Residue replacements in an antibody Fv modelled against an archaeal ParE toxin

The target was the ParE toxin of an archaeal parDE type II toxin-antitoxin system.

Target sequence: MTYKAFFTPTFEKQLKQAKKKDKTLSDRLKKSIKKVCENHEAGKPLKHDLKGTRRIHLNPFVLVYSIEGETVAFHYYEHHDKAY

Starting Fv, with heavy (H:) and light (L:) chains each numbered sequentially: VH: DVQLQESGPSLVKPSQTLSLTCSVTGDTTWYAYRSWIRKFPGNRLEYMGYVWYLGSTYYNPSLKSRISITRDTSKNQYYLDLNSVTTEDTATYYCANNNDGYWGQGTLVTVSA VL: DIVLTQSPATLSVTPGNSVSLSCRASQSVGNYLHWYQQKSHESPRLLIKFASTLQSGIPSRFSGSGSGTDFTLSINSVETEDFGMYFCQQSYTKPDTFGGGTKLEIK

Predicted structure:
């Protein structure tokens, strides 16, 4: 079942920046977002987060999201050296 | 600023298909959900469904066999088709962006013989 | 479907006084509860998103609180422009659903 995406203010800023500066990253982000909304368990749970936060790899980045009802809340992406 | 505008017929006969267009300006975001919501006489609101810029759709199960929501990204428009209407479908129809809460002005559609 | 029950149905208030409007969900919606205002012949306007986040451009006299099943919209020092309909919407579980509304009218 496809869940609806919600983007935090942080992630919205990151998306707008990527769209302006890095079309390849922007396109990869779109693809990953669609993939997660189609299969919200595609990412792995963070080891130390019991709130259902998950991550999916987007080398060299990690995209962090959570499942809230029937919504995927996308929080941010960051270089994998800084991920949880 | 984001602006949404509904257009289409104000009168539709029973058993016909109600077709509406939403034209969106001022919003270039690809992650928006384009929704249709209707308000019945007596102020009851019903969420009809959405189409996502990336193509996925959702239809309220109460309408699933009759509803289709499509989009034309090159025109920044999206569309509602509601088949086999009855007088119970008389309502004000709104298009809306789920992400930021902007709604169009609404268009009253009356279903009458 | 999640049922949202708004109370009171009508609230009469003298401008300058403060009011609170209630929205109760039939099951938890977390903080996925949003408040709209709709004046006569106008489109709905988003006031509060995610229970308590004030939408950009909305006067600070509006505030929201609550989580789970019980939610409140507060208007501090009501102004004449605030009269109209107020409704809540949940976006936690599909389909999104709306409350029946509270009419805020001049006393």

All structures and binding effects described here were computed, and none was measured.

The first candidate carried H:Tyr33His in CDR-H1. The starting Fv could not be placed reliably on the target, so the tyrosine had no assignable partners. The candidate was a poorer predicted binder. Its own placement was also uncertain, leaving no structural explanation.

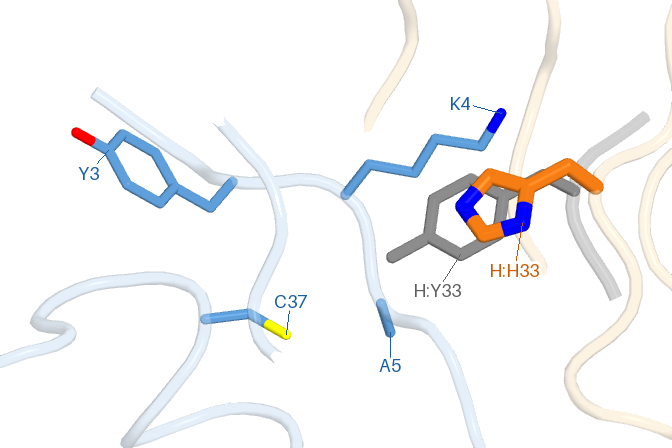
H:Tyr33His with target Tyr3, Lys4, Ala5 and Cys37, showing the old side chain in gray, the new in orange and target residues in blue. In every panel, a dashed line is a polar contact in that particular model; the description keeps to bonds found in a majority of the models.

L:Asp96Lys reversed the charge of a CDR-L3 residue whose contacts were likewise unknown. The calculation disfavored it relative to the parent sequence, and no dependable complex emerged to show why.

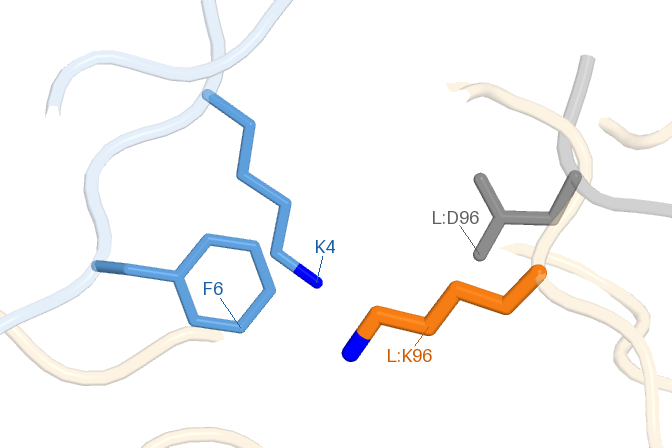
L:Asp96Lys with target Lys4 and Phe6.

H:Tyr33Ala cut the CDR-H1 side chain back to a methyl group. This candidate was predicted to bind more weakly. Lost aromatic surface may have mattered, but the binding mode was unresolved.

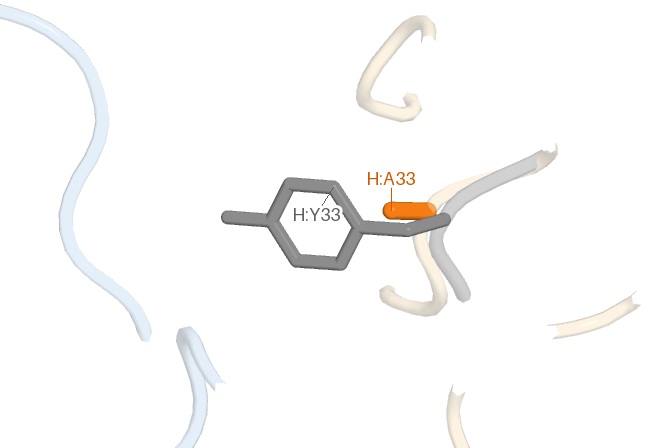
H:Tyr33Ala, with the parent overlaid on the new pose and no target residue near enough to draw.

L:Asp96Asn removed the CDR-L3 charge while nearly preserving the side chain's shape. The result was a poorer predicted binder, again without interpretable contacts.

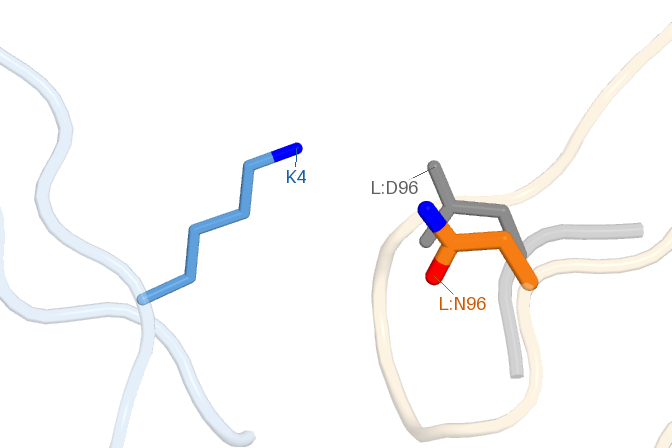
L:Asp96Asn with target Lys4.

H:Tyr31Lys/H:Tyr33Trp/H:Asn98Gly changed two CDR-H1 tyrosines and removed a CDR-H3 side chain, none with established partners. The calculation disfavored the combination. Its pose was unreliable, and no single replacement could be blamed.

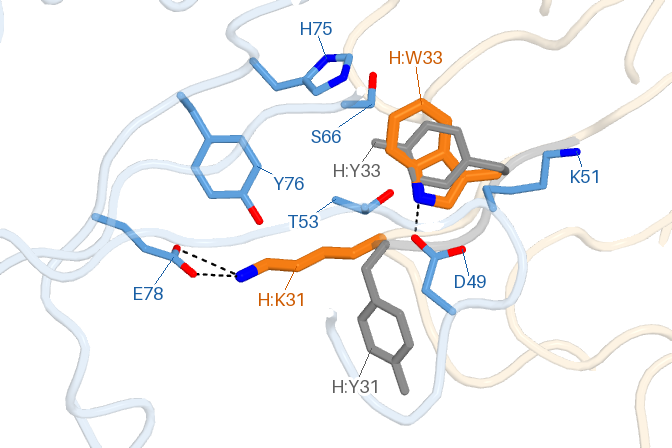
H:Tyr31Lys/H:Tyr33Trp, with the parent overlaid on the new pose, among target residues including Asp49, Lys51, Tyr76 and Glu78.

H:Tyr33Leu/H:Tyr50Arg/L:Phe50Ile removed aromatic rings from CDR-H1, CDR-H2 and CDR-L2. Predicted binding was weaker than for the parent sequence, and the model was too uncertain to suggest a cause.

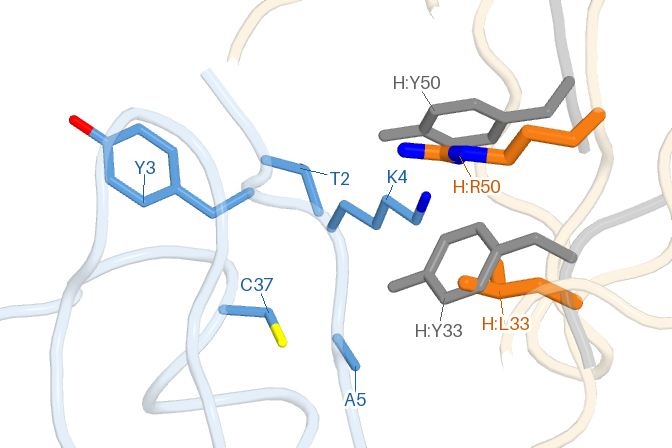
H:Tyr33Leu/H:Tyr50Arg with target Thr2, Tyr3, Lys4, Ala5 and Cys37.

H:Tyr33Lys exchanged the CDR-H1 ring for a flexible, positively charged chain. It too gave a poorer predicted binder with no settled orientation on the target.

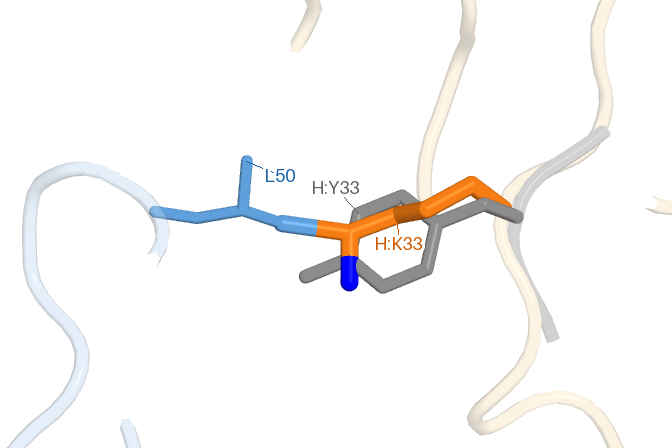
H:Tyr33Lys with target Leu50, the parent overlaid on the new pose.

H:Tyr31Arg placed a positive charge earlier in the same loop, where the tyrosine's contacts were undefined. The calculation disfavored it without yielding a trustworthy interface, and the starting Fv remained the parent sequence.

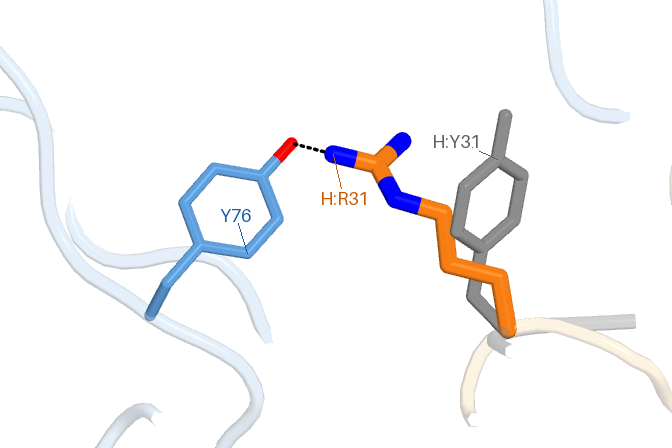
H:Tyr31Arg with target Tyr76, the parent overlaid on the new pose.

L:Lys94Gln substituted a neutral amide for a CDR-L3 lysine with no assignable partners. This candidate was predicted to bind far more tightly and became the parent sequence. The complex was now well defined, with the backbone of L:Gln94 hydrogen-bonded to target Glu70. A backbone bond does not by itself explain a side-chain preference, but removing a positive charge near target Lys4 may have allowed the loop to settle.

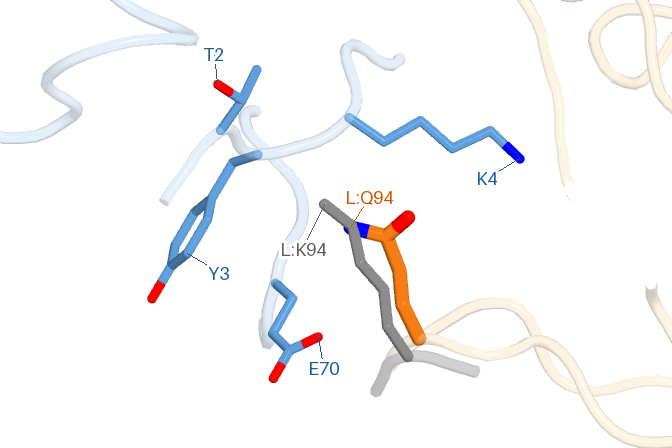
L:Lys94Gln with target Thr2, Tyr3, Lys4 and Glu70.

L:Gln94Tyr put an aromatic ring on the residue whose backbone bonded to target Glu70. It was a poorer predicted binder than the new parent sequence. The tyrosine kept that bond, lay against target Met1, Lys4 and Glu70, and hydrogen-bonded to the backbone of target Thr2 and Lys4. These added contacts did not explain the outcome, although the ring may have been harder to accommodate than glutamine.

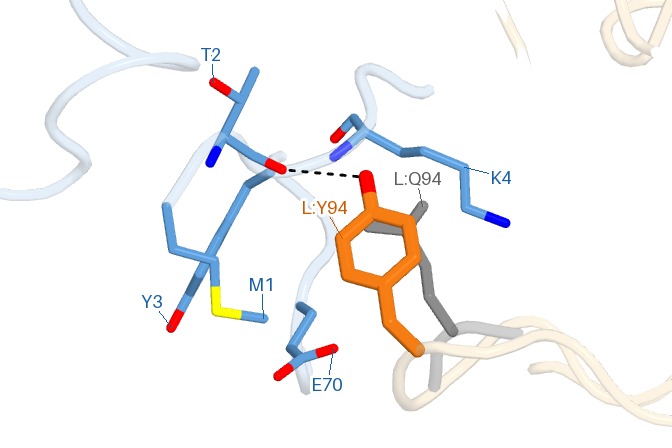
L:Gln94Tyr with target Met1, Thr2, Tyr3, Lys4 and Glu70.

L:Asp96Asn was tried again, now in a parent sequence where the aspartate formed a salt bridge with target Lys4. The candidate was predicted to bind more weakly. Asparagine only grazed the lysine, suggesting that similar shape could not substitute for the negative charge.

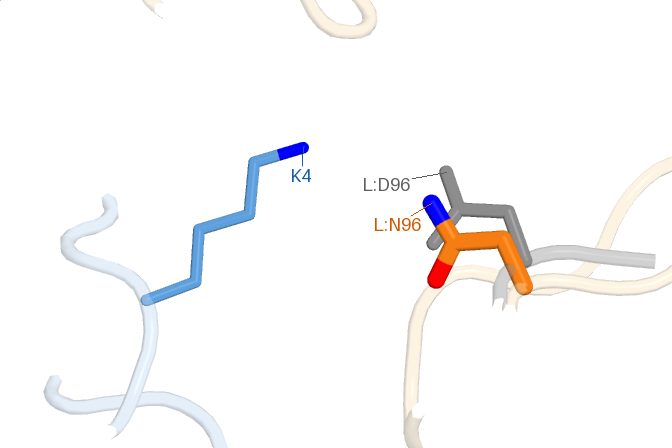
L:Asp96Asn with target Lys4.

H:Leu54Asp/H:Ser56Thr/H:Asn99Gln altered two loops. In CDR-H2, the leucine had rested against target Lys34 and the serine had brushed target Thr2, while the CDR-H3 asparagine had no persistent contact. The calculation favored the combination, and all three replacements were carried forward. H:Asp54 stayed against Lys34 and formed a salt bridge with it, although it also lay near the like-charged target Glu38. H:Thr56 had no stable partner, and the longer H:Gln99 reached a hydrogen bond with the backbone of target Ala5. Elsewhere, H:Tyr53 gained a hydrogen bond to the backbone of target Lys30, and H:Trp30 lost its packing against target Phe7. The new polar interactions plausibly outweighed the costs, but their contributions could not be separated.

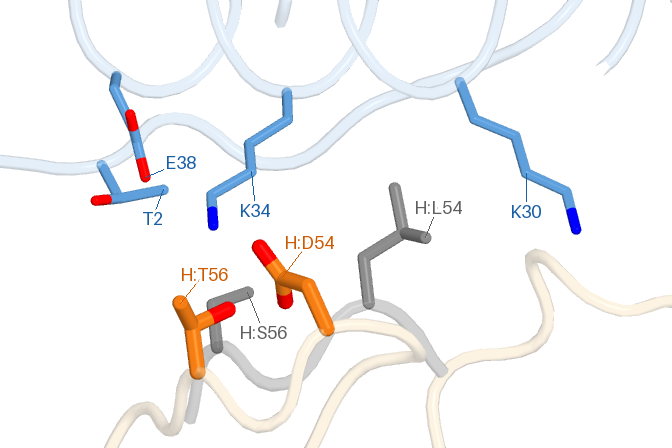
H:Leu54Asp/H:Ser56Thr with target Thr2, Lys30, Lys34 and Glu38.

H:Tyr33Arg replaced a tyrosine that lay against target Lys4 and hydrogen-bonded to the backbone of target Ala5. This was a far poorer predicted binder. Arginine retained both contacts, but H:Tyr50 lost its packing against Lys4, and L:Gln94 lost a hydrogen bond that it made to the backbone of target Thr2 in the parent sequence. A positive charge beside Lys4 may have unsettled the surrounding interface.

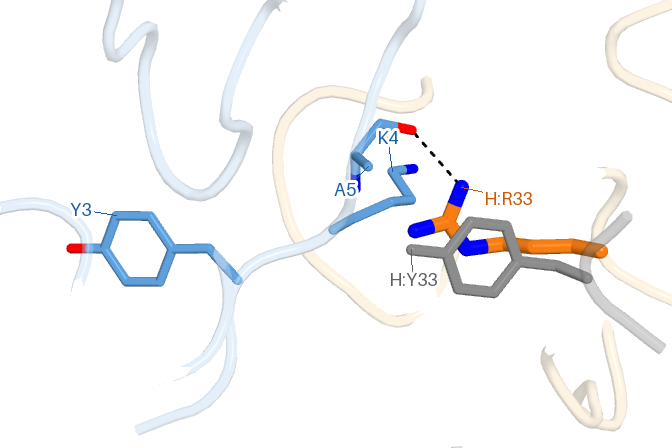
H:Tyr33Arg with target Tyr3, Lys4 and Ala5.

H:Tyr33Asn/L:Tyr32Ile/L:Ser91Asn changed the same tyrosine together with two light-chain residues. L:Tyr32 in CDR-L1 had contacted target Glu68 and Thr71, hydrogen-bonding to the former, and the backbone of L:Ser91 in CDR-L3 had bonded to Thr71. The candidate was disfavored by the calculation. H:Asn33 still touched target Lys4 but lacked the bond to Ala5, and L:Ile32 retained only packing against Glu68. L:Asn91 kept the backbone bond and added contact with target Phe6. H:Gln99 gained packing against target Phe7 and hydrogen bonds to its backbone and to target Glu12, whereas L:Thr93 lost contact with target Glu70 and L:Gln94 lost its bond to target Thr2. Removing the two tyrosines may have cost more than the rearrangement returned, though no replacement was isolated.

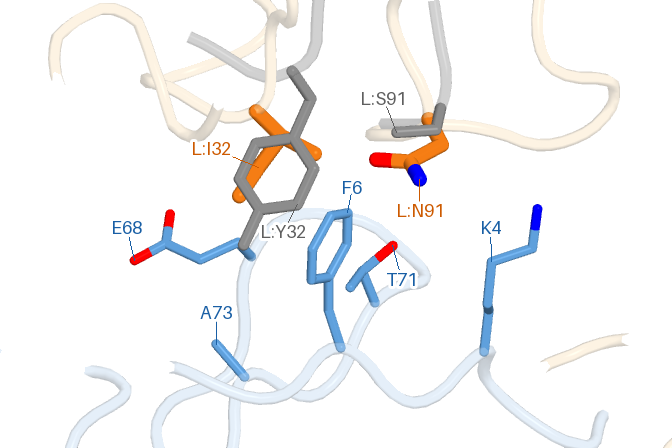
L:Tyr32Ile/L:Ser91Asn with target Lys4, Phe6, Glu68, Thr71 and Ala73.

L:Asp96Tyr exchanged the salt-bridge partner of target Lys4 for a large neutral ring. Predicted binding weakened. The tyrosine packed against the lysine without pairing its charge, and the bond from L:Gln94 to target Thr2 disappeared. Together with the asparagine and lysine results, this pointed to a preference for a negative charge here.

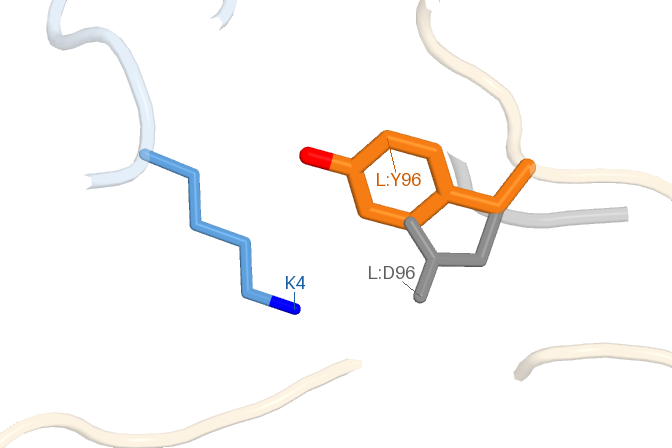
L:Asp96Tyr with target Lys4.

H:Asp100Lys reversed the charge of a CDR-H3 aspartate that lay close to target Glu12. The candidate was predicted to bind more tightly and became the parent sequence. Lysine formed a salt bridge with Glu12, probably turning a repulsion into an attraction. Contacts also shifted elsewhere: H:Tyr33 gained packing against target Ala5, H:Trp52 exchanged contact with target Ile33 for Lys34, and H:Thr56 hydrogen-bonded to Lys34. H:Tyr53 lost its bond to target Lys30, and H:Asp54 was no longer close to target Glu38.

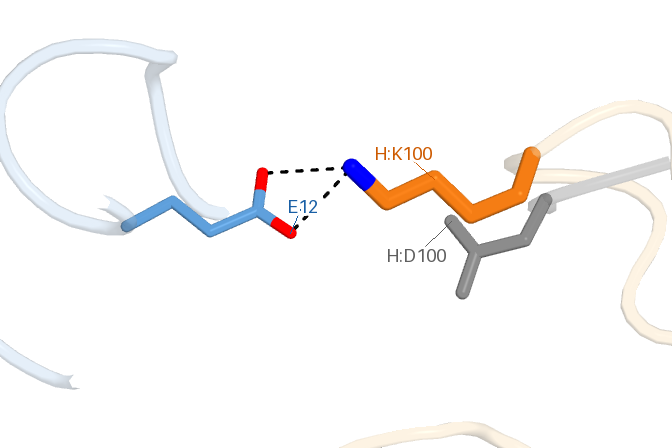
H:Asp100Lys with target Glu12.

H:Tyr31Trp enlarged a CDR-H1 ring that sat against target Phe7, Glu12 and Leu15 and hydrogen-bonded to Glu12. Predicted binding was essentially unchanged, and the parent sequence was retained. Tryptophan preserved these interactions and also reached target Lys16, suggesting that either hydrogen-bonding aromatic residue suited the site and that the extra surface added little.

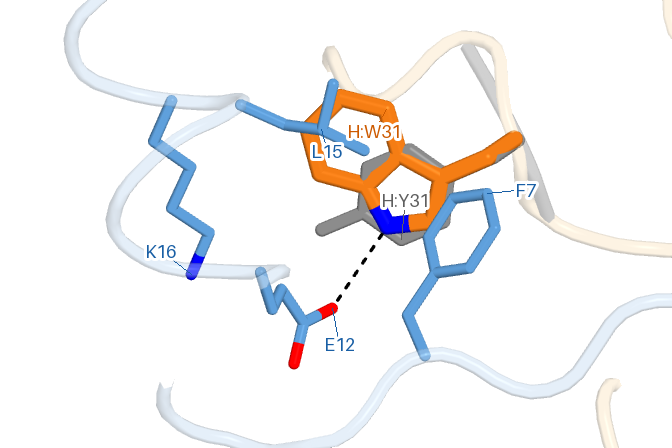
H:Tyr31Trp with target Phe7, Glu12, Leu15 and Lys16.

The best design overall carried H:Leu54Asp/H:Ser56Thr/H:Asn99Gln/H:Asp100Lys/L:Lys94Gln. It was a far better predicted binder than the starting Fv, and its interface was modelled with confidence.

Final sequence: VH: DVQLQESGPSLVKPSQTLSLTCSVTGDTTWYAYRSWIRKFPGNRLEYMGYVWYDGTTYYNPSLKSRISITRDTSKNQYYLDLNSVTTEDTATYYCANNQKGYWGQGTLVTVSA VL: DIVLTQSPATLSVTPGNSVSLSCRASQSVGNYLHWYQQKSHESPRLLIKFASTLQSGIPSRFSGSGSGTDFTLSINSVETEDFGMYFCQQSYTQPDTFGGGTKLEIK

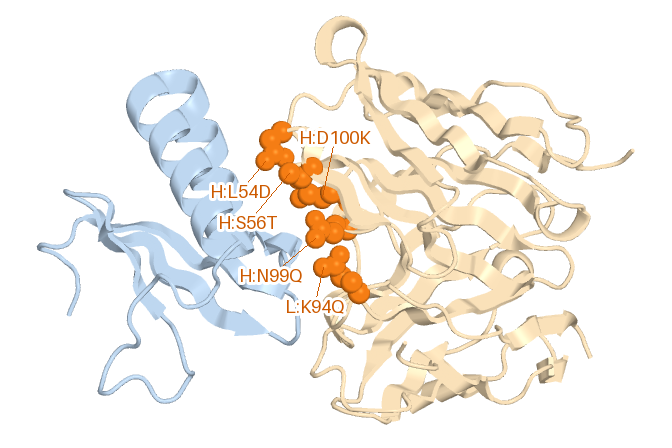
The final complex, with the target in pale blue, the Fv in pale orange and side chains that differ from the start as orange spheres.

Taken together, the predictions favored a binder that complemented the target's charges site by site: aspartate at L:96 for target Lys4, lysine at H:100 for target Glu12 and, as part of a combined change, aspartate at H:54 for target Lys34. That combination also supplied the hydrogen bonds from H:Thr56 to Lys34 and from H:Gln99 to the backbone of target Ala5. At L:94, neutral, flexible glutamine was preferred to lysine and tyrosine, and in the final model it engaged target Met1, Thr2 and Glu70.

Aromatic residues carried much of the remaining modelled interface. H:Tyr33 covered target Lys4 and Ala5, with H:Tyr50 and framework H:Tyr47 also meeting Lys4, and H:31 accepted tyrosine or tryptophan beside target Phe7, Glu12 and Leu15. H:Trp30, H:Trp52 and H:Tyr53 lay along the target helix spanning Lys30 to Cys37, while L:Tyr32, L:Phe50 and L:Tyr92 covered target Phe6 and the Glu68 to Thr71 segment, although none of these six was varied alone. The predictions argued against replacing H:Tyr33, placing positive charge near target Lys4 or negative charge near target Glu12, and adding bulk merely to gain contacts.